Q: The target is the Rap1a immunity protein domain-containing protein from Magnetovibrio blakemorei: MMQLCKDEISYCLAFISGFREGVMLSVGVANNLKSEGDKFGEIVIGCPPVDVENGLLFMVWKKYMESHPEDLRKFPGITLSYALSEVFPCKTP

The starting binder is a nanobody, numbered sequentially along its chain: EVQLVESGGGVVQPGGSLRLSCAASGSDSSFLLMAWYRQAPGKQRELVALISRKGFIVSADSVKGRFTISRVNAKDTVYLQMNSLRPEDTALYYCYMVVRGYYGNYSYWGQGTLVTVSS

Backbone model:
């Protein structure tokens, strides 16, 4: 996955955009089913500001992967989830 | 509402140094992330460096080893120490912060401070 970003950064920016939109869709569905969709979204991607640039999120994700080589075999959505949750927690501990 | 004010820009010769600062006002808030962006004339705005609340730092490859971002936790202030300045570093530098709010996290931008590197 990170190798594809070296060939074409726009591929990974599009992945981030699709991931965020997919989570927002899932939150909406869960809320319509009264299944605490907002809490689900907070667990999956933390709370990045709605207007944060995907380029910033990509740099956070890239740095996370550089610091966590043990995660290189994990699915890209999982590692993006971990990276965003670390930097953008939703609540004070 | 949070307002960000940058300072420290100016004109400097190649090889020189500048220190930018950005102070936040309007809120006694937890800052999650503080960053510097820059935009040169005719170019897209780019991230220069960021620092998270816990000290996670990312810098653009073009400034690694020359620019250092830092913050003081007791103050709502972020700094950018710029060393070994080059003409291509000439740009309007913007402060950007993510602040924890009651209804979620919010982004704020400063107005920018101009850095000119020329002889």
């Amino acid at each position: 996955m990170m190798q594809l970003c070296k060939d074409e950064i726009s591929y990974c920016l599009a992945f981030i955009s699709g991931f965020r939109e997919g989570v927002m869709l899932s939150v909406g569905v869960a809320n319509n089913l009264k299944s605490e969709g907002d809490k689900f979204g907070e667990i999956v991607i933390g709370c990045p500001p709605v207007d944060v640039e995907n380029g910033l999120l990509f740099m956070v994700w890239k740095k996370y992967m550089e610091s966590h080589p043990e995660d290189l075999r994990k699915f890209p959505g999982i590692t993006l989830s971990y990276a965003l949750s670390e930097v953008f927690p939703c609540k004070t501990p | 509402e949070v307002q960000l004010v940058e300072s420290g820009g100016g004109v400097v010769q190649p090889g020189g140094s500048l220190r930018l600062s950005c102070a936040a006002s309007g809120s006694d808030s937890s800052f999650l992330l503080m960053a510097w962006y820059r935009q040169a004339p005719g170019k897209q705005r780019e991230l220069v460096a960021l620092i998270s609340r816990k000290g996670f730092i990312v810098s653009a490859d073009s400034v690694k080893g020359r620019f250092t971002i830092s913050r003081v936790n007791a103050k709502d202030t972020v700094y950018l120490q710029m060393n070994s300045l080059r003409p291509e570093d000439t740009a309007l530098y913007y402060c950007y912060m993510v602040v924890r709010g009651y209804y979620g996290n919010y982004s704020y931008w400063g107005q920018g401070t101009l850095v000119t590197v020329s002889s």

A: Every structure and binding outcome here is a computed prediction, not a measurement.

Q: The first candidate mutates Arg100 to Gln in the binder's CDR3. The arginine hydrogen-bonds to the target's backbone at Pro89 and Cys90 and lies against Lys91. Is this predicted to be the better binder?

A: Yes, and it becomes the current lead. Glutamine keeps the bond to Pro89, and removing a positive charge beside the target's Lys91 may relieve repulsion.

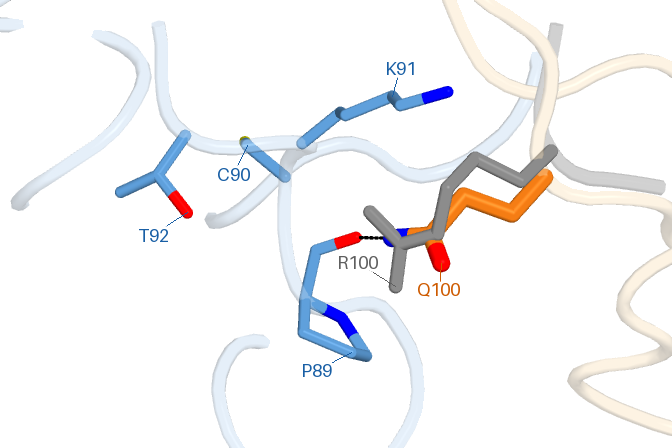
Arg100 to Gln near Pro89, Cys90 and Lys91, with the old side chain gray, the new one orange and target residues blue. Dashes in these pictures mark polar contacts in a single prediction; a bond that most other predictions lack is treated as absent in the text.

Q: Binder Ser52 in CDR2 grazes target Val87, and Ser107 in CDR3 hydrogen-bonds to target Asp51. Do Ser52 to Tyr and Ser107 to Gly together improve binding?

A: No, predicted binding stays about the same, so neither is kept. Tyrosine packs against Val87, but the Asp51 bond goes, as do some contacts with target Leu56 and Val60. Gains and losses may cancel.

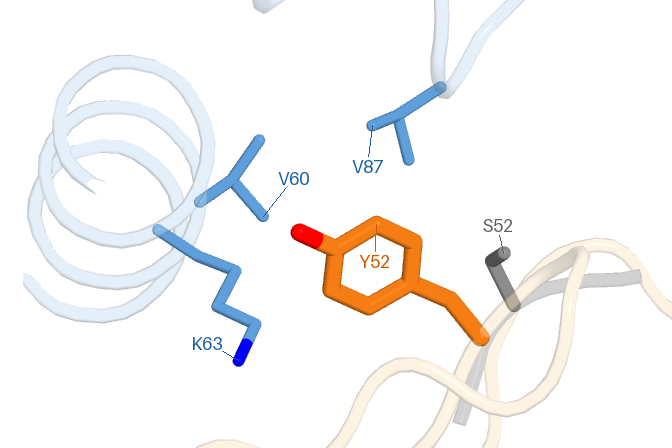
Ser52 to Tyr, with target Val60, Lys63 and Val87.

Q: Binder Val98 in CDR3 rests against target Pro49 and Phe88. Where does Val98 to Leu stand against the current lead?

A: Far behind in the prediction, with no reliable binding pose. The space probably cannot take a longer side chain.

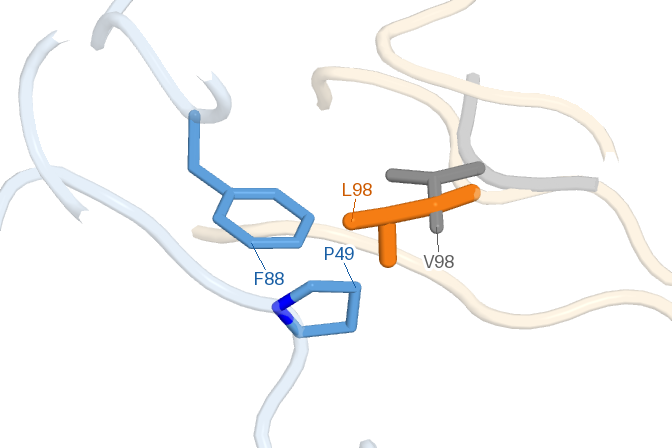
Val98 to Leu, overlaid on the earlier pose, with target Pro49 and Phe88.

Q: Binder Phe56 in CDR2 contacts target Val60, Lys63 and Val87. Does Phe56 to Leu weaken or strengthen binding?

A: It strengthens predicted binding and is carried forward. Leucine retains only Lys63, and binder Asp61 loses a salt bridge to target Lys62, so the contacts don't explain the gain.

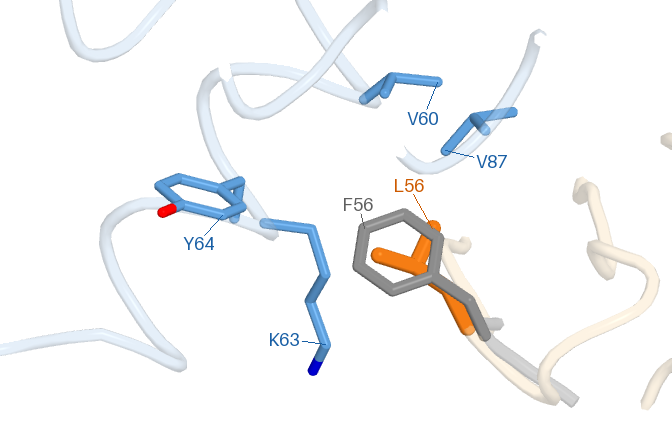
Phe56 to Leu, with target Val60, Lys63, Tyr64 and Val87.

Q: Binder Ser30 in CDR1 has no steady target contact. Does Ser30 to Ile give a stronger binder or a weaker one?

A: Neither; it is predicted to bind equivalently and is dropped. Isoleucine doesn't engage the target either.

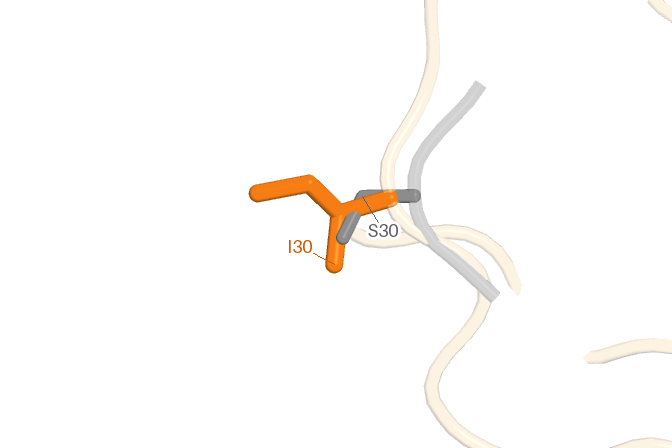
Ser30 to Ile, with no target residue close enough to draw.

Q: Binder Asn105 in CDR3 hydrogen-bonds to the target's backbone at Cys47 and Pro89. Does binding rise after Asn105 to Ile?

A: No, predicted binding falls sharply. Isoleucine touches Cys47 and Pro49 but has no amide to make those bonds, which probably anchor CDR3 between the target's loops.

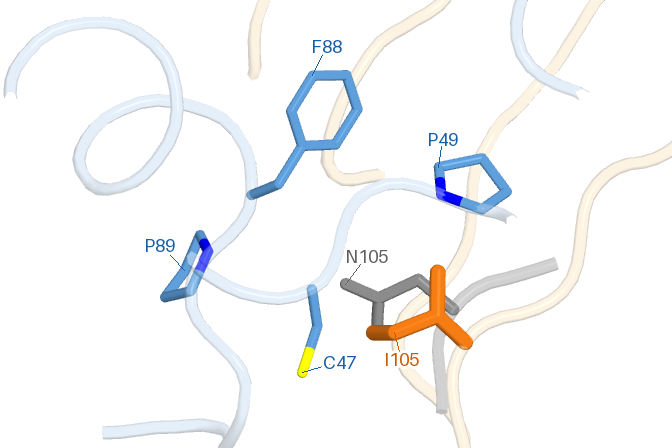
Asn105 to Ile, with target Cys47, Pro49, Phe88 and Pro89.

Q: Binder Leu32 in CDR1 sits against target Pro89, and binder Leu56 against target Lys63. Is a candidate with Leu32 to Tyr and Leu56 to Glu predicted to bind better?

A: No, far worse, and no dependable pose emerges. Tyrosine may be too bulky, or glutamate unsuited to the nearby valines of the target; the pair leaves this unresolved.

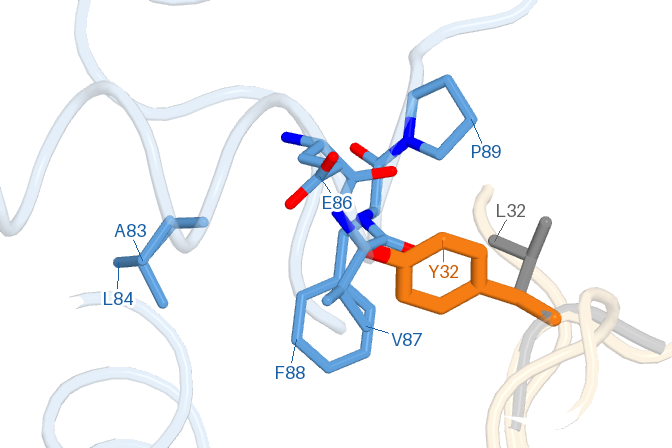
Leu32 to Tyr, overlaid on the earlier pose, near target Val87, Phe88 and Pro89.

Q: Binder Val58 in CDR2 packs against target Met59 and Lys63, while Tyr102 in CDR3 brushes target Lys91. Do Val58 to Ala and Tyr102 to Glu improve binding?

A: Yes, predicted binding goes up, and both join the current lead. Alanine keeps both contacts, binder Leu50 gains Met59, and glutamate still only brushes Lys91. A closer fit against the helix or attraction to the lysine could be responsible.

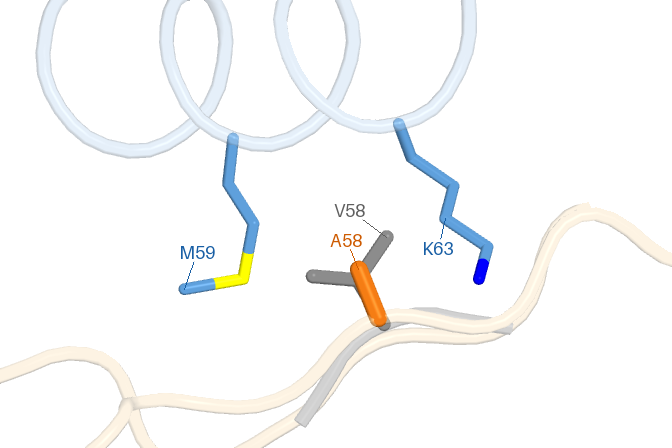
Val58 to Ala, with target Met59 and Lys63.

Q: Binder Leu33 in CDR1 contacts target Leu56 and Phe88, and Ile57 in CDR2 skims target Lys63. Where do Leu33 to Trp and Ile57 to Asp leave the candidate?

A: Far behind the current lead, as modelled, without a trustworthy pose. Tryptophan may overfill the hydrophobic center, though the aspartate could also be at fault.

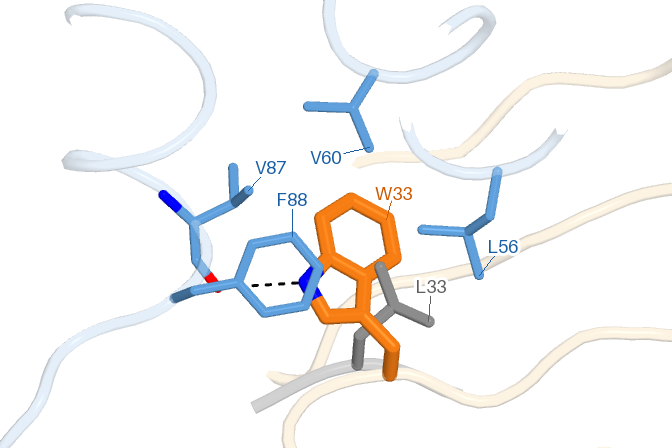
Leu33 to Trp, with target Leu56, Val60, Val87 and Phe88.

Q: Binder Tyr96, at the base of CDR3, leans on target Leu56. Does Tyr96 to Ile weaken or strengthen binding?

A: It weakens predicted binding. Isoleucine makes no steady contact, probably because it lacks the ring's reach.

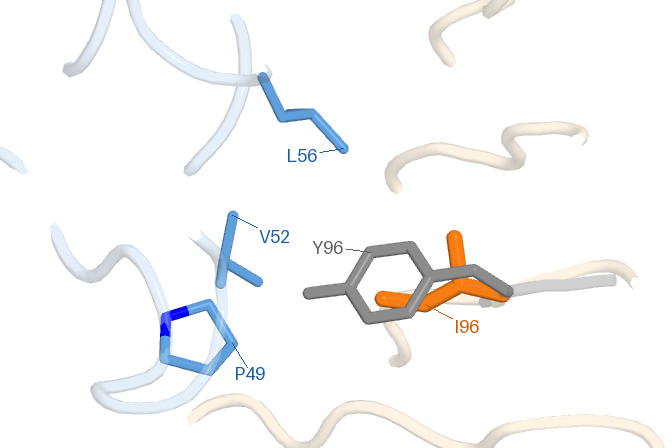
Tyr96 to Ile, with target Pro49, Val52 and Leu56.

Q: Back at binder Leu33, which touches target Leu56 and Phe88, is Leu33 to Phe a stronger binder or a weaker one?

A: A weaker one, by prediction. The ring adds target Val60 and Val87, and binder Tyr96 and Trp109 gain hydrogen bonds to target Asp51. Those extra contacts don't explain the decline, but the bulk may shift the binder into a less favorable position.

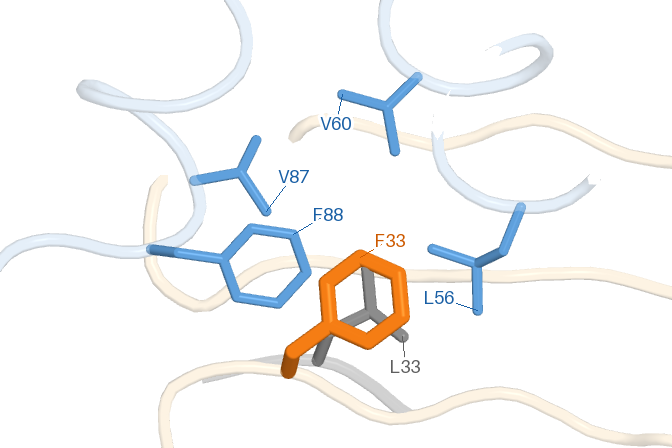
Leu33 to Phe, with target Leu56, Val60, Val87 and Phe88.

Q: Binder Ser107 hydrogen-bonds to target Asp51. Does binding rise after Ser107 to Asp?

A: No, predicted binding stays flat, so serine remains. Aspartate rests on target Pro49 and puts a like charge near Asp51. With the earlier glycine candidate, this suggests the hydrogen bond is dispensable.

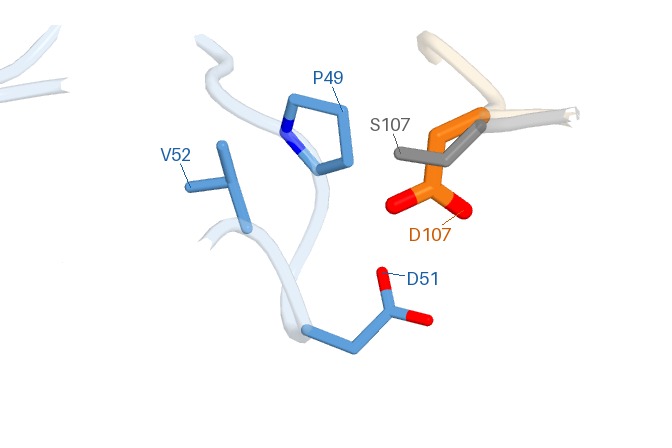
Ser107 to Asp, with target Pro49, Asp51 and Val52.

Q: Binder Leu50 in CDR2 lies against target Leu56, Met59 and Val60. Is Leu50 to Tyr predicted to be the better binder?

A: No, it is comparable and isn't kept. Tyrosine covers the same residues, and binder Ile57 gains a backbone hydrogen bond to target Lys63. Losses may offset that: binder Tyr37 leaves target Glu53 and Leu56, and binder Leu56 leaves Lys63.

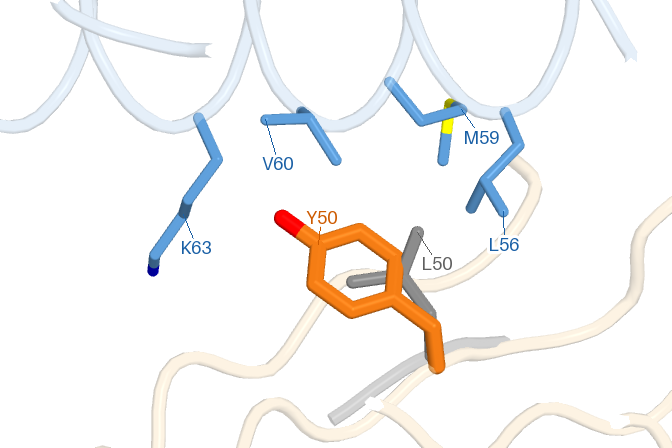
Leu50 to Tyr, with target Leu56, Met59, Val60 and Lys63.

Q: Binder Leu56 touches target Lys63, while Val99 in CDR3 has no steady contact. Do Leu56 to Met and Val99 to His improve binding?

A: Yes, predicted binding goes up, and both enter the current lead. Methionine reaches target Val60, Lys63, Tyr64 and Val87, while histidine stays out of steady contact. A flexible chain may suit this patch better than the original rigid ring, although neither mutation is tested alone.

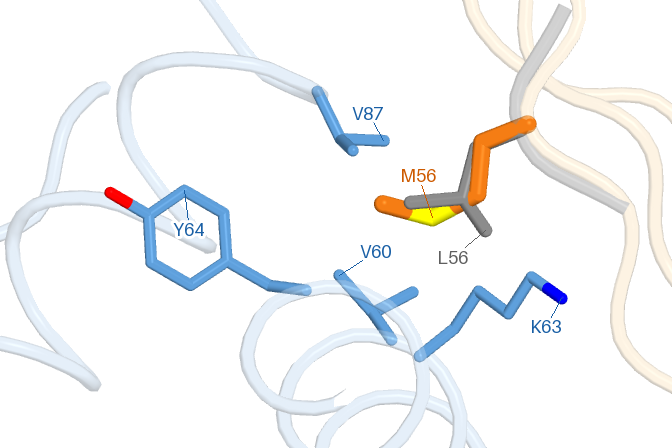
Leu56 to Met, with target Val60, Lys63, Tyr64 and Val87.

Q: Binder Tyr106 in CDR3 only grazes target Pro49. Where does Tyr106 to Phe stand?

A: Level with the current lead in the prediction, so tyrosine stays. The glancing contact persists, and the hydroxyl seems to contribute little.

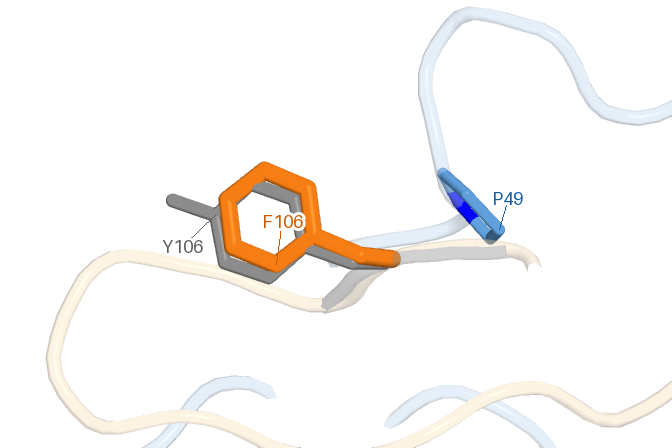
Tyr106 to Phe, with target Pro49.

Q: With binder Ser30 out of contact and Tyr106 just reaching target Pro49, does combining Ser30 to Ile and Tyr106 to Phe weaken or strengthen binding?

A: Neither; predicted binding is steady, and the pair is dropped. The contacts are unchanged, as with each mutation alone.

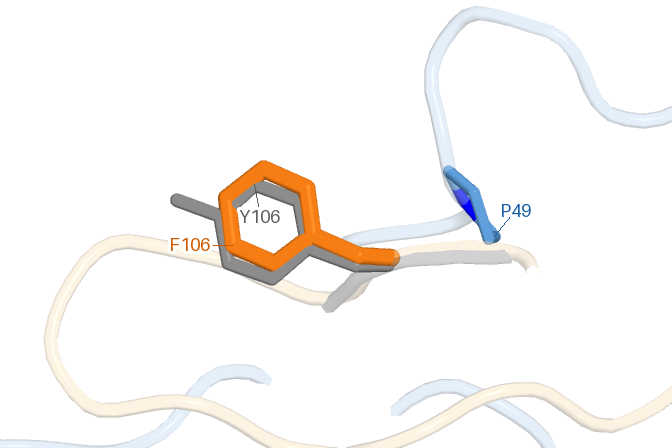
Tyr106 to Phe in the paired candidate, with target Pro49.

Q: Binder Ala58 sits against target Met59 and Lys63. Does Ala58 to Leu give a stronger binder or a weaker one?

A: A weaker one is predicted. Leucine keeps both contacts, but binder Ser52 loses target Val87 and binder Met56 loses target Tyr64. The larger side chain probably props CDR2 away from the helix.

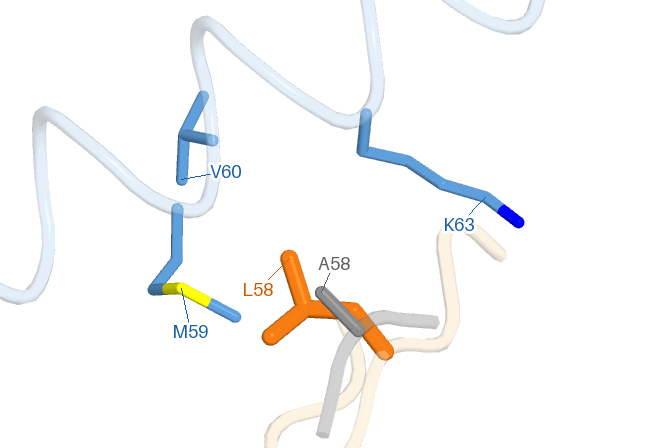
Ala58 to Leu, with target Met59, Val60 and Lys63.

Q: Which design is best overall?

A: The one carrying Phe56 to Met, Val58 to Ala, Val99 to His, Arg100 to Gln and Tyr102 to Glu. It is predicted to bind far better than the start, with a confidently modelled interface: EVQLVESGGGVVQPGGSLRLSCAASGSDSSFLLMAWYRQAPGKQRELVALISRKGMIASADSVKGRFTISRVNAKDTVYLQMNSLRPEDTALYYCYMVHQGEYGNYSYWGQGTLVTVSS

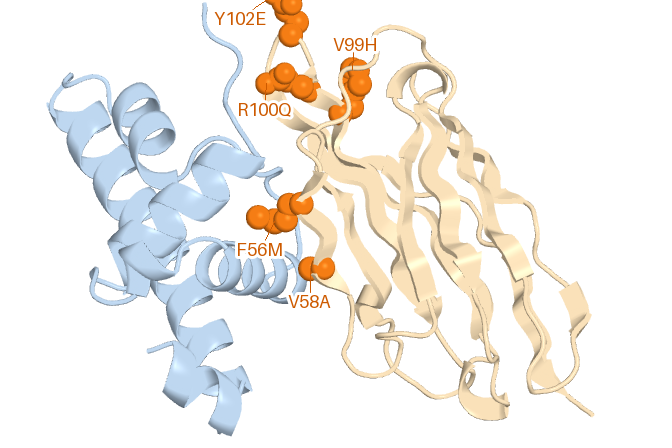
The final complex, with the target pale blue, the binder pale orange and the changed side chains as orange spheres.

Q: What does this target want from a binder?

A: The predictions favor closely fitted hydrophobic side chains over the target's Leu56, Met59, Val60, Val87 and Phe88. On the binder, that means leucine at 33, valine at 98, tyrosine's reach at 96, a small residue at 58 and a flexible, nonaromatic one at 56, where the best design has methionine.

For the target's loops, they favor binder Asn105 bonding to the backbone at Cys47 and Pro89, and neutral Gln100 over arginine beside target Lys91. The binder's framework Tyr37 and Arg45 also meet target Glu53, though neither is mutated here.

Binder positions 30, 50, 106 and 107 tolerate the substitutions tried without predicted gain. The changes to avoid are extra bulk at 33, 58 or 98, a shorter side chain at 96, and loss of the amide at 105.